The target is the ATP-binding protein of an Erysipelothrix ABC transporter, or possibly one domain of it: MIKTESLTKTYGTLNALENCAITIQKGAMTAILGENGSGKSTLLNLIGRLSHPSSGKTYLNDNDIQTFKAINFAKHVSILKQRNHHNLNLSVYDLVSYGRYPHNPRQLTEEDHQIVRTCLQDMECWDFKDQSIQTLSGGQLQRVYIAMVLAQDTEVILLDEPLNNLDLKHAHEFMQCMNHFVSHRNKTIVMILHDVNMVYRYCDAVVCLKDGECIAHGAVDSTLTQPILKQLYDLDFTIFTHNTIKQCCVETRNYEL

The starting binder is a nanobody of 121 residues: QVQLQESGGGLVQPGGSLRLSCAASGFDIEDDLTSWVRQAPGEGREWVSFIFPFNGKTYYADSVKGRFTIARDNVKNTLYLLMDSLKSDDTAVYYCAKIIDYVLNPDYLYWGQGTQVTVSS

The predicted pose of the binder on its target:
Amino acid sequence: MIKTESLTKTYGTLNALENCAITIQKGAMTAILGENGSGKSTLLNLIGRLSHPSSGKTYLNDNDIQTFKAINFAKHVSILKQRNHHNLNLSVYDLVSYGRYPHNPRQLTEEDHQIVRTCLQDMECWDFKDQSIQTLSGGQLQRVYIAMVLAQDTEVILLDEPLNNLDLKHAHEFMQCMNHFVSHRNKTIVMILHDVNMVYRYCDAVVCLKDGECIAHGAVDSTLTQPILKQLYDLDFTIFTHNTIKQCCVETRNYEL
Amino acid sequence: QVQLQESGGGLVQPGGSLRLSCAASGFDIEDDLTSWVRQAPGEGREWVSFIFPFNGKTYYADSVKGRFTIARDNVKNTLYLLMDSLKSDDTAVYYCAKIIDYVLNPDYLYWGQGTQVTVSS
């Protein structure tokens, strides 16, 4: 589905990503893990064409992503960035309807309006569709941005730290919603996460980055092992299984009896 | 290749008026989300005004609403900002901005060189 070959990005003397070669499977939820500064956002931006690589290539269904016209690429790949700040007084409806822009840049059709309505209903935002986005809580605004991404209706969805502004309940509801899109709407989702236990519980695959390099990638259970966690974070982890799902904890216990 | 060139800035007294222009090339302003953005000294960038592509609806920051008017001329491929009743708080560099790859994300907008507007007595 998505494949990178020798993907490299430098900023002056900084190697933000070096020789990254990964495969992201179609119809799977893939997490990108690593410490801050490991290249997670750099990789996501390169796959989403928000930046141009220094060298190497990215393919979508065997097509070099650099050969797409921008409007055509936007029909295949959508991205939600970490910072979604606007000082304009846009209504919720108008923001979500912007997701249809790649399909009909001059005028929305009745079908486009129905898609916008469905996306707003799915994200429980229809009741406040006429409100300004400036009046929304962080959680409401996040749901509105997800509705916009869904309205774009792409096969690939890229999410940059989507859980950062969510409490525990909403973070789990968000991940369950994303799992539904993968399993029932044939979406391929790639997201930057920080919580290893969210990866174990909700993701099919993982890409592990350290110091701008991919140190492992593949299925979560075979890839995200105690040695890989040690390599990623320089911490000792215990991995255990509860109700068929792996979880980990950091070993910080001190034994003095 | 996308290029944006702003003009029409200058020094004006409080209560005065200016008309800014943004000549666009490499894309049609009718087809893309285009906006005016300003940056005052020592501050971040602030979206001022925006034309929504699907319905032509105009949007304004609360700080300029009722005083500024955004317009476009699709034949000349030019975006305008008509500024009336100018205040000292309107002093800033004004930029014309275009969205990168149809992603609504202020960190990735194409920017012109900017035109300085100074409102002082």
């Amino acid at each position: 589905m998505i494949k990178t070959e020798s993907l490299t990005k430098t900023y002056g003397t900084l190697n933000a990503l070096e020789n990254c070669a990964i495969t992201i499977q179609k119809g799977a939820m893939t997490a990108i893990l690593g410490e801050n500064g490991s290249g997670k956002s750099t990789l996501l931006n390169l796959i989403g064409r928000l930046s141009h690589p220094s060298s190497g290539k990215t393919y979508l269904n065997d097509n070099d992503i650099q050969t797409f016209k921008a409007i055509n690429f936007a029909k295949h790949v959508s991205i939600l960035k970490q910072r979604n700040h606007h000082n304009l007084n846009l209504s919720v409806y108008d923001l979500v309807s912007y997701g249809r822009y790649p399909h009909n840049p001059r005028q929305l059709t009745e079908e486009d309006h129905q898609i916008v309505r469905t996306c707003l209903q799915d994200m429980e935002c229809w009741d406040f569709k006429d409100q300004s986005i400036q009046t929304l809580s962080g959680g409401q605004l996040q749901r509105v941005y997800i509705a916009m991404v869904l309205a774009q209706d792409t096969e690939v969805i890229l999410l940059d730290e989507p859980l950062n502004n969510l409490d525990l309940k909403h973070a789990h509801e968000f991940m369950q919603c994303m799992n539904h899109f993968v399993s029932h709407r044939n979406k391929t989702i790639v997201m930057i996460l920080h919580d290893v236990n969210m990866v174990y519980r909700y993701c099919d695959a993982v890409v592990c980055l350290k110091d701008g390099e991919c140190i492992a990638h593949g299925a979560v259970d075979s890839t995200l092992t105690q040695p890989i966690l040690k390599q990623l974070y320089d911490l000792d982890f215990t991995i255990f299984t509860h109700n068929t799902i792996k979880q980990c904890c950091v070993e910080t216990r001190n034994y003095e009896l | 290749q996308v290029q944006l060139q702003e003009s029409g800035g200058g020094l004006v007294q409080p209560g005065g008026s200016l008309r800014l222009s943004c000549a666009a090339s490499g894309f049609d302003i009718e087809d893309d989300l285009t906006s005016w953005v300003r940056q005052a000294p020592g501050e971040g960038r602030e979206w001022v005004s925006f034309i929504f592509p699907f319905n032509g609806k105009t949007y304004y920051a609360d700080s300029v609403k009722g005083r500024f008017t955004i317009a476009r001329d699709n034949v000349k491929n030019t975006l305008y900002l008509l500024m009336d009743s100018l205040k000292s708080d309107d002093t800033a560099v004004y930029y014309c901005a275009k969205i990168i790859d149809y992603v609504l994300n202020p960190d990735y907008l194409y920017w012109g060189q900017g035109t300085q507007v100074t409102v002082s007595s």

The site spans target helices, loops and a strand. It offers nonpolar and aromatic side chains, including Leu50, Leu88, Leu90, Tyr98 and Tyr101, alongside the charged Lys81, Asp94 and Arg106. The nanobody meets it with its three binding loops (CDR1, CDR2 and CDR3) and part of its framework.

Numbering is sequential along each chain and follows no antibody scheme. Residues below belong to the binder unless marked as the target's. Every structure and every effect on binding comes from computation, with no experiment behind it.

## Variant 1

Is it true that mutating tyrosine 102 to valine would leave binding unaffected? This CDR3 tyrosine rests against target Ala70, Ile71, Ala74 and Tyr101.

Prediction: No, binding would drop sharply. The variant cannot be placed reliably on the target, so its contacts are unknown. Valine is probably too short to cover the surface that the ring spans.

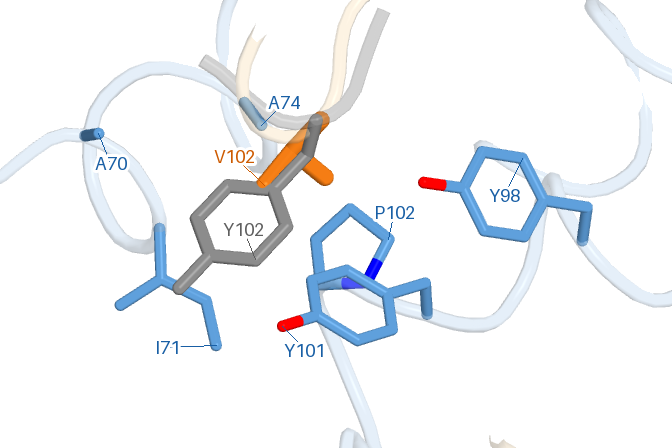
Tyrosine 102 (gray) to valine (orange), with target residues in blue, including Ala70, Ile71, Ala74 and Tyr101. In every panel, a dashed line is a polar contact in that particular model; a bond that most other predictions lack is treated as absent in the text.

## Variant 2

Would dropping tyrosine 108 to aspartate from the panel mean missing a better binder? This CDR3 tyrosine hydrogen-bonds to target Asn45 and Lys81 and lies against target Leu50 and Lys81.

Prediction: No, drop it; computed binding declines. Aspartate forms a salt bridge with target Lys81 but gives up the other contacts, while Glu30 gains packing against target Arg106. The charge pair seems a poor trade for the ring.

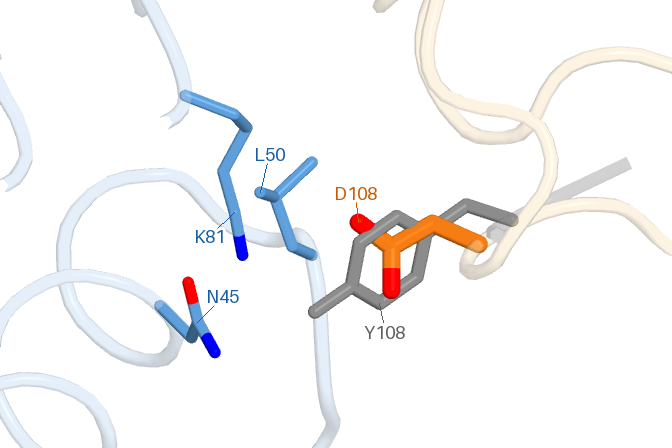
Tyrosine 108 to aspartate, beside target Asn45, Leu50 and Lys81.

## Variant 3

Could you tell me whether leucine 104 to tyrosine is likely to hurt the interaction? The leucine, in CDR3, touches target His86 and Tyr98.

Prediction: Yes, it is expected to hurt badly, and the starting design remains the running best. No dependable pose emerges. One possibility is that this largely nonpolar spot accommodates a hydroxyl group poorly.

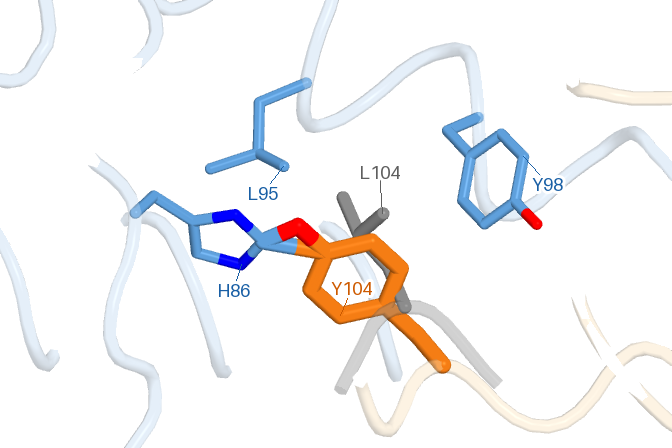
Leucine 104 to tyrosine, with target His86, Leu95 and Tyr98.

## Variant 4

What do asparagine 55 to lysine and aspartate 101 to glycine together do to binding? Asn55 in CDR2 only grazes target Asp94, and Asp101 in CDR3 brushes target Arg49, Ala70 and Ala74.

Prediction: They strengthen modelled binding, and both enter the running best. Lys55 lightly touches target Arg106 and Gln107, and Gly101 just reaches target Leu50. Phe54 trades target Ser97 for Arg106, Tyr102 gains target Tyr98, and Asp31 loses its hydrogen bond and salt bridge to the target. Glycine may let CDR3 settle differently, but neither mutation can be credited alone.

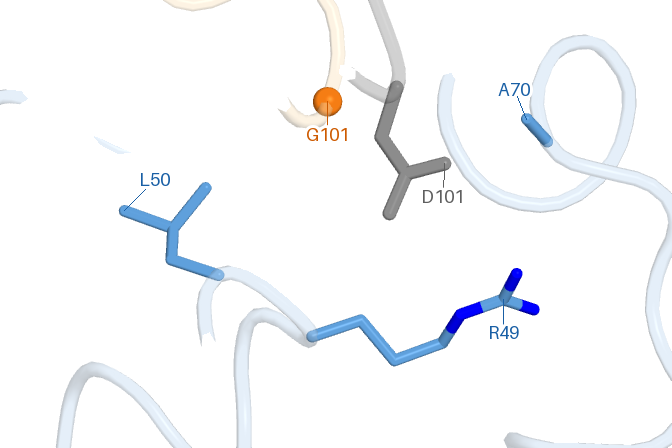
Aspartate 101 to glycine, near target Arg49, Leu50 and Ala70.

## Variant 5

Is this binder improved by leucine 104 to tryptophan? In the running best, the leucine sits against target Leu95 and Tyr98, and its backbone hydrogen-bonds to target Tyr145.

Prediction: It appears not; computed binding hardly changes, so leucine stays. Tryptophan contacts target Leu90, Leu95, Tyr98, Tyr145 and Met148 and makes a backbone-to-backbone hydrogen bond with target His85, while Tyr102 loses target Ile71. There seems to be room for a large hydrophobic group, which argues against size alone as tyrosine's problem here.

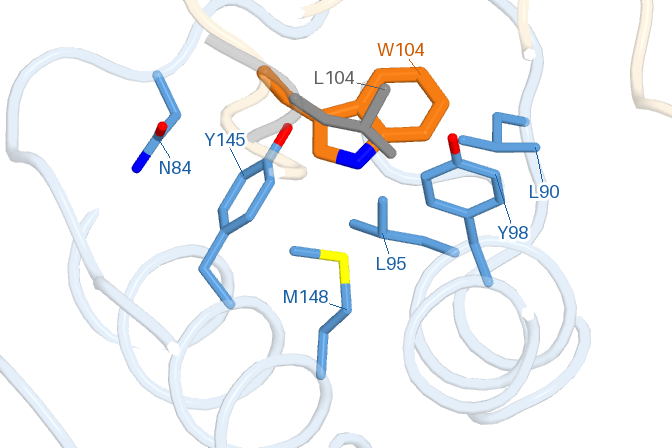
Leucine 104 to tryptophan, among target Leu90, Leu95, Tyr98, Tyr145 and Met148.

## Variant 6

Is it true that tyrosine 59 to tryptophan would leave binding unaffected? This CDR2 tyrosine lies against target Leu90 and Asp94 and hydrogen-bonds to the latter.

Prediction: No, binding would drop. Tryptophan leaves target Asp94 for Leu88, Asn89 and Leu90, hydrogen-bonding to the backbone of target Asn89. The bulkier ring may fit awkwardly despite these contacts.

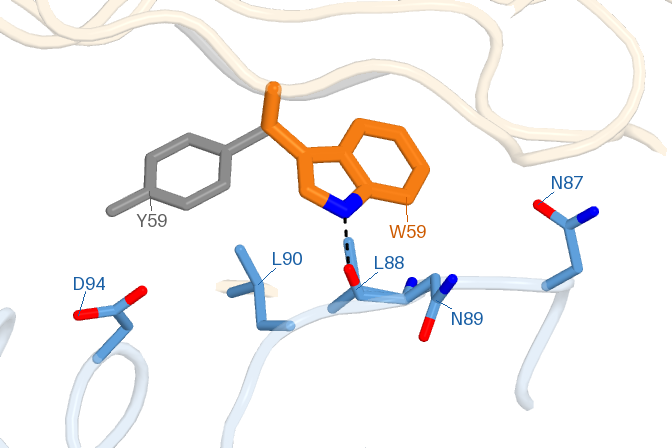
Tyrosine 59 to tryptophan, with target Leu88, Asn89, Leu90 and Asp94.

## Variant 7

Would leaving out phenylalanine 52 to tryptophan mean missing a better binder? The CDR2 phenylalanine meets target Tyr98 and Tyr101.

Prediction: No, it is predicted to bind about the same, and phenylalanine stays. Tryptophan touches target Leu90, Asp94 and Tyr98. Asp31 regains its bonds to target Tyr101 and Arg106, but Phe54 loses target Arg106 and Tyr102 loses target Pro102. The gains and losses plausibly cancel.

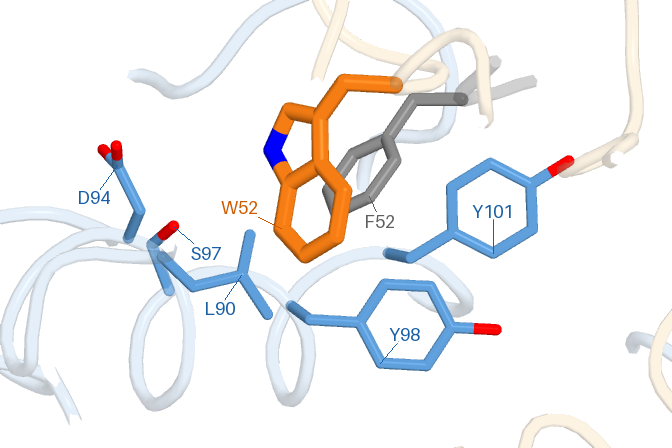
Phenylalanine 52 to tryptophan, with target Leu90, Asp94, Tyr98 and Tyr101.

## Variant 8

Is leucine 104 to serine likely to hurt the interaction? The leucine nestles against target Leu95 and Tyr98, with its backbone bonded to target Tyr145.

Prediction: Yes, a large loss is expected. The modelling finds no trustworthy arrangement for the complex. With tyrosine also faring badly and tryptophan tolerated, this position seems to need a substantial hydrophobic side chain without a hydroxyl.

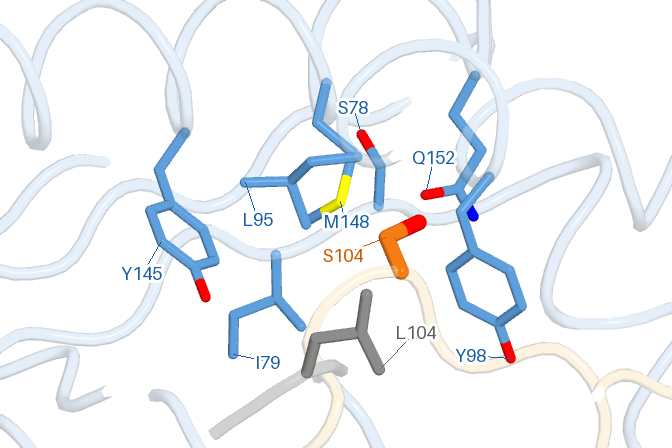
Leucine 104 to serine, laid onto the earlier design's pose, near target Leu95, Tyr98, Tyr145 and Met148.

## Variant 9

What does proline 106 to isoleucine do to binding? This CDR3 proline makes only glancing contact with target His85.

Prediction: It strengthens computed binding and joins the running best. Isoleucine has no lasting contact with the target, although Val103 gains target Ile79 and Leu104 loses target Tyr98. The contacts do not explain the gain; lifting proline's backbone constraint may help the loop.

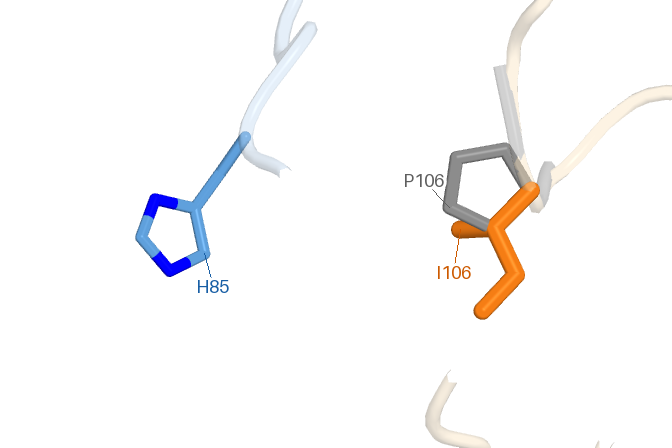
Proline 106 to isoleucine, near target His85.

## Variant 10

Is this binder improved by tyrosine 108 to histidine? The tyrosine now leans on target Leu50 and Lys81 and hydrogen-bonds to that lysine.

Prediction: It appears not; modelled binding holds level, and tyrosine stays. Histidine keeps the same contacts. Nearby, Asn105 exchanges its bond to the backbone of target Gln82 for contact with target Lys81. A smaller aromatic ring apparently does the job that aspartate cannot.

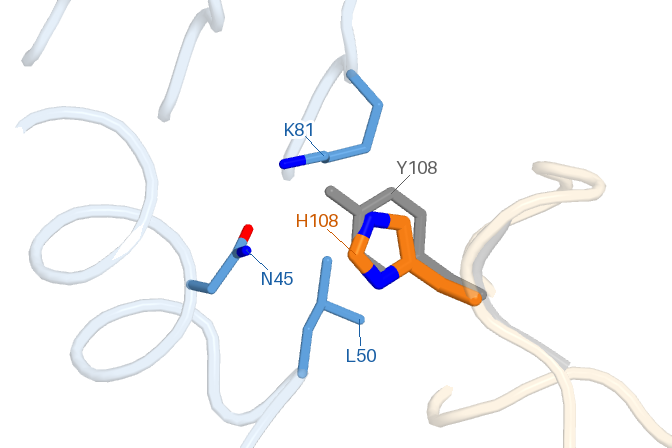
Tyrosine 108 to histidine, beside target Asn45, Leu50 and Lys81.

## Variant 11

Is it true that proline 53 to glutamine would leave binding unaffected? The proline, in CDR2, rests on target Tyr101.

Prediction: Yes, essentially unaffected, so proline is retained. Glutamine touches the same tyrosine, which suggests that this contact does not depend on proline's ring. Elsewhere, the Tyr60 backbone gains a hydrogen bond to target Asn89, and Leu104 replaces Tyr102 against target Tyr98.

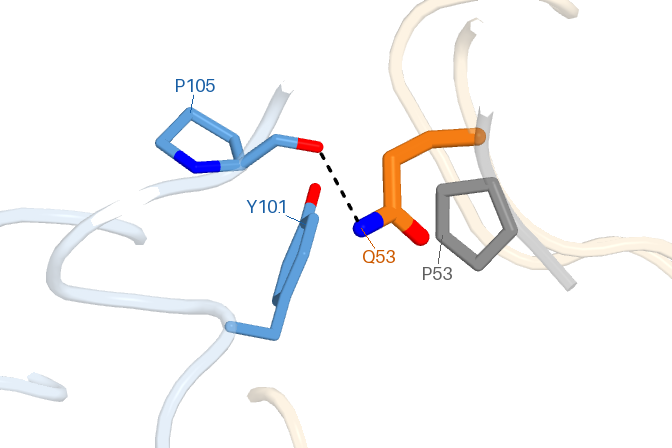
Proline 53 to glutamine, with target Tyr101 and Pro105.

## Variant 12

Would dropping the pair aspartate 31 to isoleucine and tyrosine 108 to arginine mean missing a better binder? Asp31 in CDR1 skims target Arg106, while Tyr108 contacts target Leu50 and Lys81, hydrogen-bonding to the lysine.

Prediction: No, drop the pair; predicted binding declines. Ile31 finds no stable partner, and Arg108 keeps the packing but loses the hydrogen bond. A positive charge beside target Lys81 may be unfavorable, though the two mutations' effects cannot be separated.

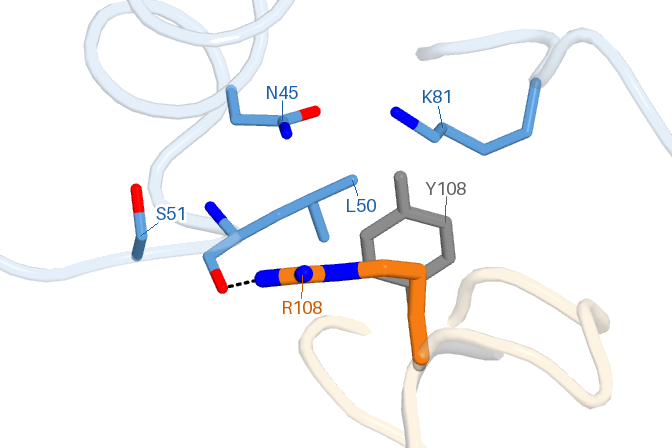
Tyrosine 108 to arginine, with target Asn45, Leu50, Ser51 and Lys81.

## Variant 13

Could you tell me whether tyrosine 59 to asparagine is likely to hurt? The tyrosine touches target Leu90 and Asp94, with a hydrogen bond to the aspartate.

Prediction: No, the interaction probably stays the same, and tyrosine remains. Asparagine contacts target Leu90 and bonds to the backbone of target Asn89, while Phe50 also gains target Leu90. Since asparagine and tryptophan both give up target Asp94, bulk is the likelier cause of tryptophan's setback.

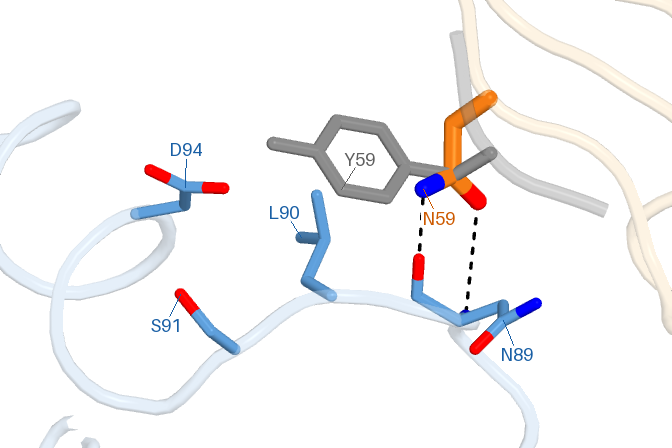
Tyrosine 59 to asparagine, with target Asn89, Leu90, Ser91 and Asp94.

## Variant 14

What does isoleucine 100 to valine do to binding? This CDR3 isoleucine sits against target Leu50.

Prediction: Nothing notable; computed binding holds steady, and isoleucine stays. Valine still reaches target Leu50, so the extra carbon appears dispensable.

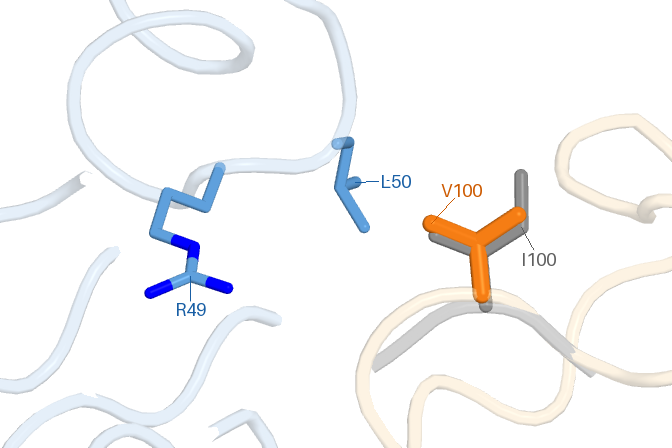
Isoleucine 100 to valine, near target Arg49 and Leu50.

## Variant 15

Is this binder improved by asparagine 105 to aspartate together with tyrosine 108 to histidine? In CDR3, Asn105 hydrogen-bonds to target Asn84 and the backbones of target Gln82 and Arg83. Tyr108 engages target Leu50 and Lys81.

Prediction: It appears not; modelled binding is about the same, and neither is adopted. Asp105 trades those hydrogen bonds for packing against target Lys81. His108 touches target Leu50 and bonds to target Asn45. As histidine alone is also neutral, aspartate seems tolerated, perhaps helped by the lysine's opposite charge.

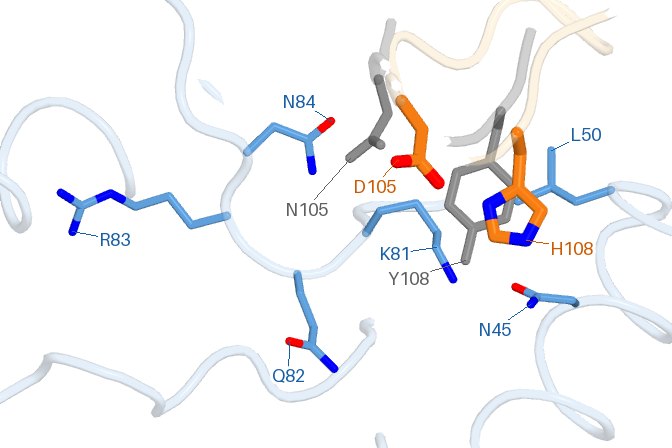
Asparagine 105 to aspartate and tyrosine 108 to histidine, with target Asn45, Leu50, Lys81, Gln82, Arg83 and Asn84.

## Variant 16

Is it true that isoleucine 99 to glutamate with valine 103 to threonine would leave binding unaffected? Both lie in CDR3, Ile99 against target Tyr98 and Val103 against target Leu50 and Ile79.

Prediction: No, binding would rise, and both enter the running best. Glu99 keeps the packing against target Tyr98 and adds a hydrogen bond to it, while Thr103 retains only target Leu50. Leu104 regains target Tyr98 and its backbone bond to target Tyr145, and Asn105 loses its bond to target Arg83. A better fit around target Tyr98 may be responsible, but neither mutation is tested alone.

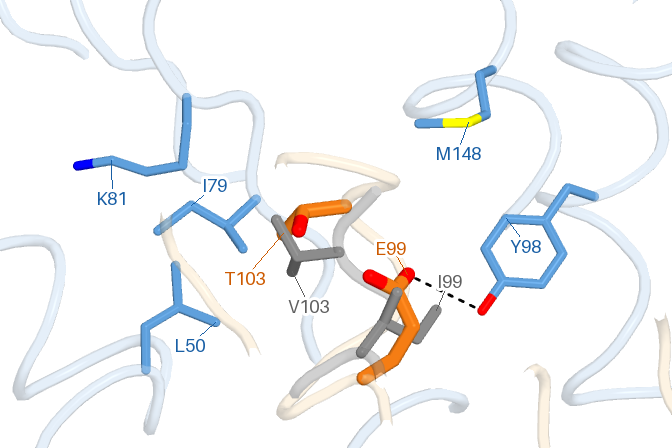
Isoleucine 99 to glutamate and valine 103 to threonine, with target Leu50, Ile79 and Tyr98.

## What does this target want from a binder?

Variant 16 is the overall best and is predicted to bind far better than the start. It carries asparagine 55 to lysine, isoleucine 99 to glutamate, aspartate 101 to glycine, valine 103 to threonine and proline 106 to isoleucine.

Its sequence is: QVQLQESGGGLVQPGGSLRLSCAASGFDIEDDLTSWVRQAPGEGREWVSFIFPFKGKTYYADSVKGRFTIARDNVKNTLYLLMDSLKSDDTAVYYCAKEIGYTLNIDYLYWGQGTQVTVSS

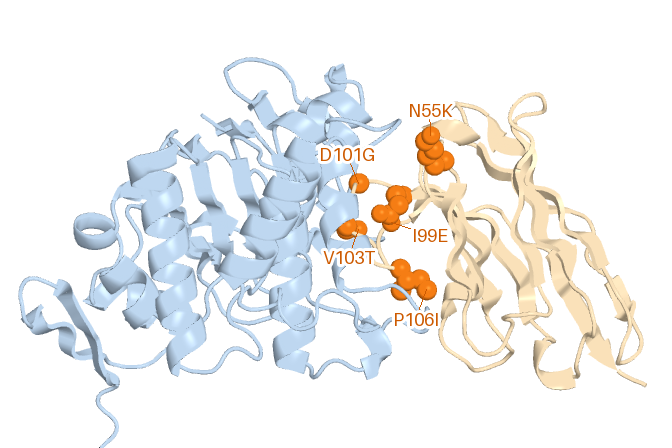
The whole final complex, with the target pale blue, the binder pale orange and the side chains that differ from the start as orange spheres.

The predictions favor an interface anchored by CDR3. Position 104 suits leucine or tryptophan against target Leu95, Tyr98 and Met148. Position 102 strongly prefers tyrosine to valine, and position 108 suits a tyrosine or histidine ring beside target Leu50 and Lys81. In CDR2, aromatic residues cover target Leu88, Leu90, Tyr98 and Tyr101, and Lys57 pairs with target Asp94, although that salt bridge is never tested by mutation.

The predicted gains come from around these anchors: Lys55 with Gly101, Ile106, and Glu99 with Thr103. Several replace residues that scarcely reach the target, so loop shape may matter alongside direct contact. The predictions disfavor valine at 102, serine or tyrosine at 104, tryptophan at 59, aspartate at 108, and arginine at 108 combined with isoleucine at 31.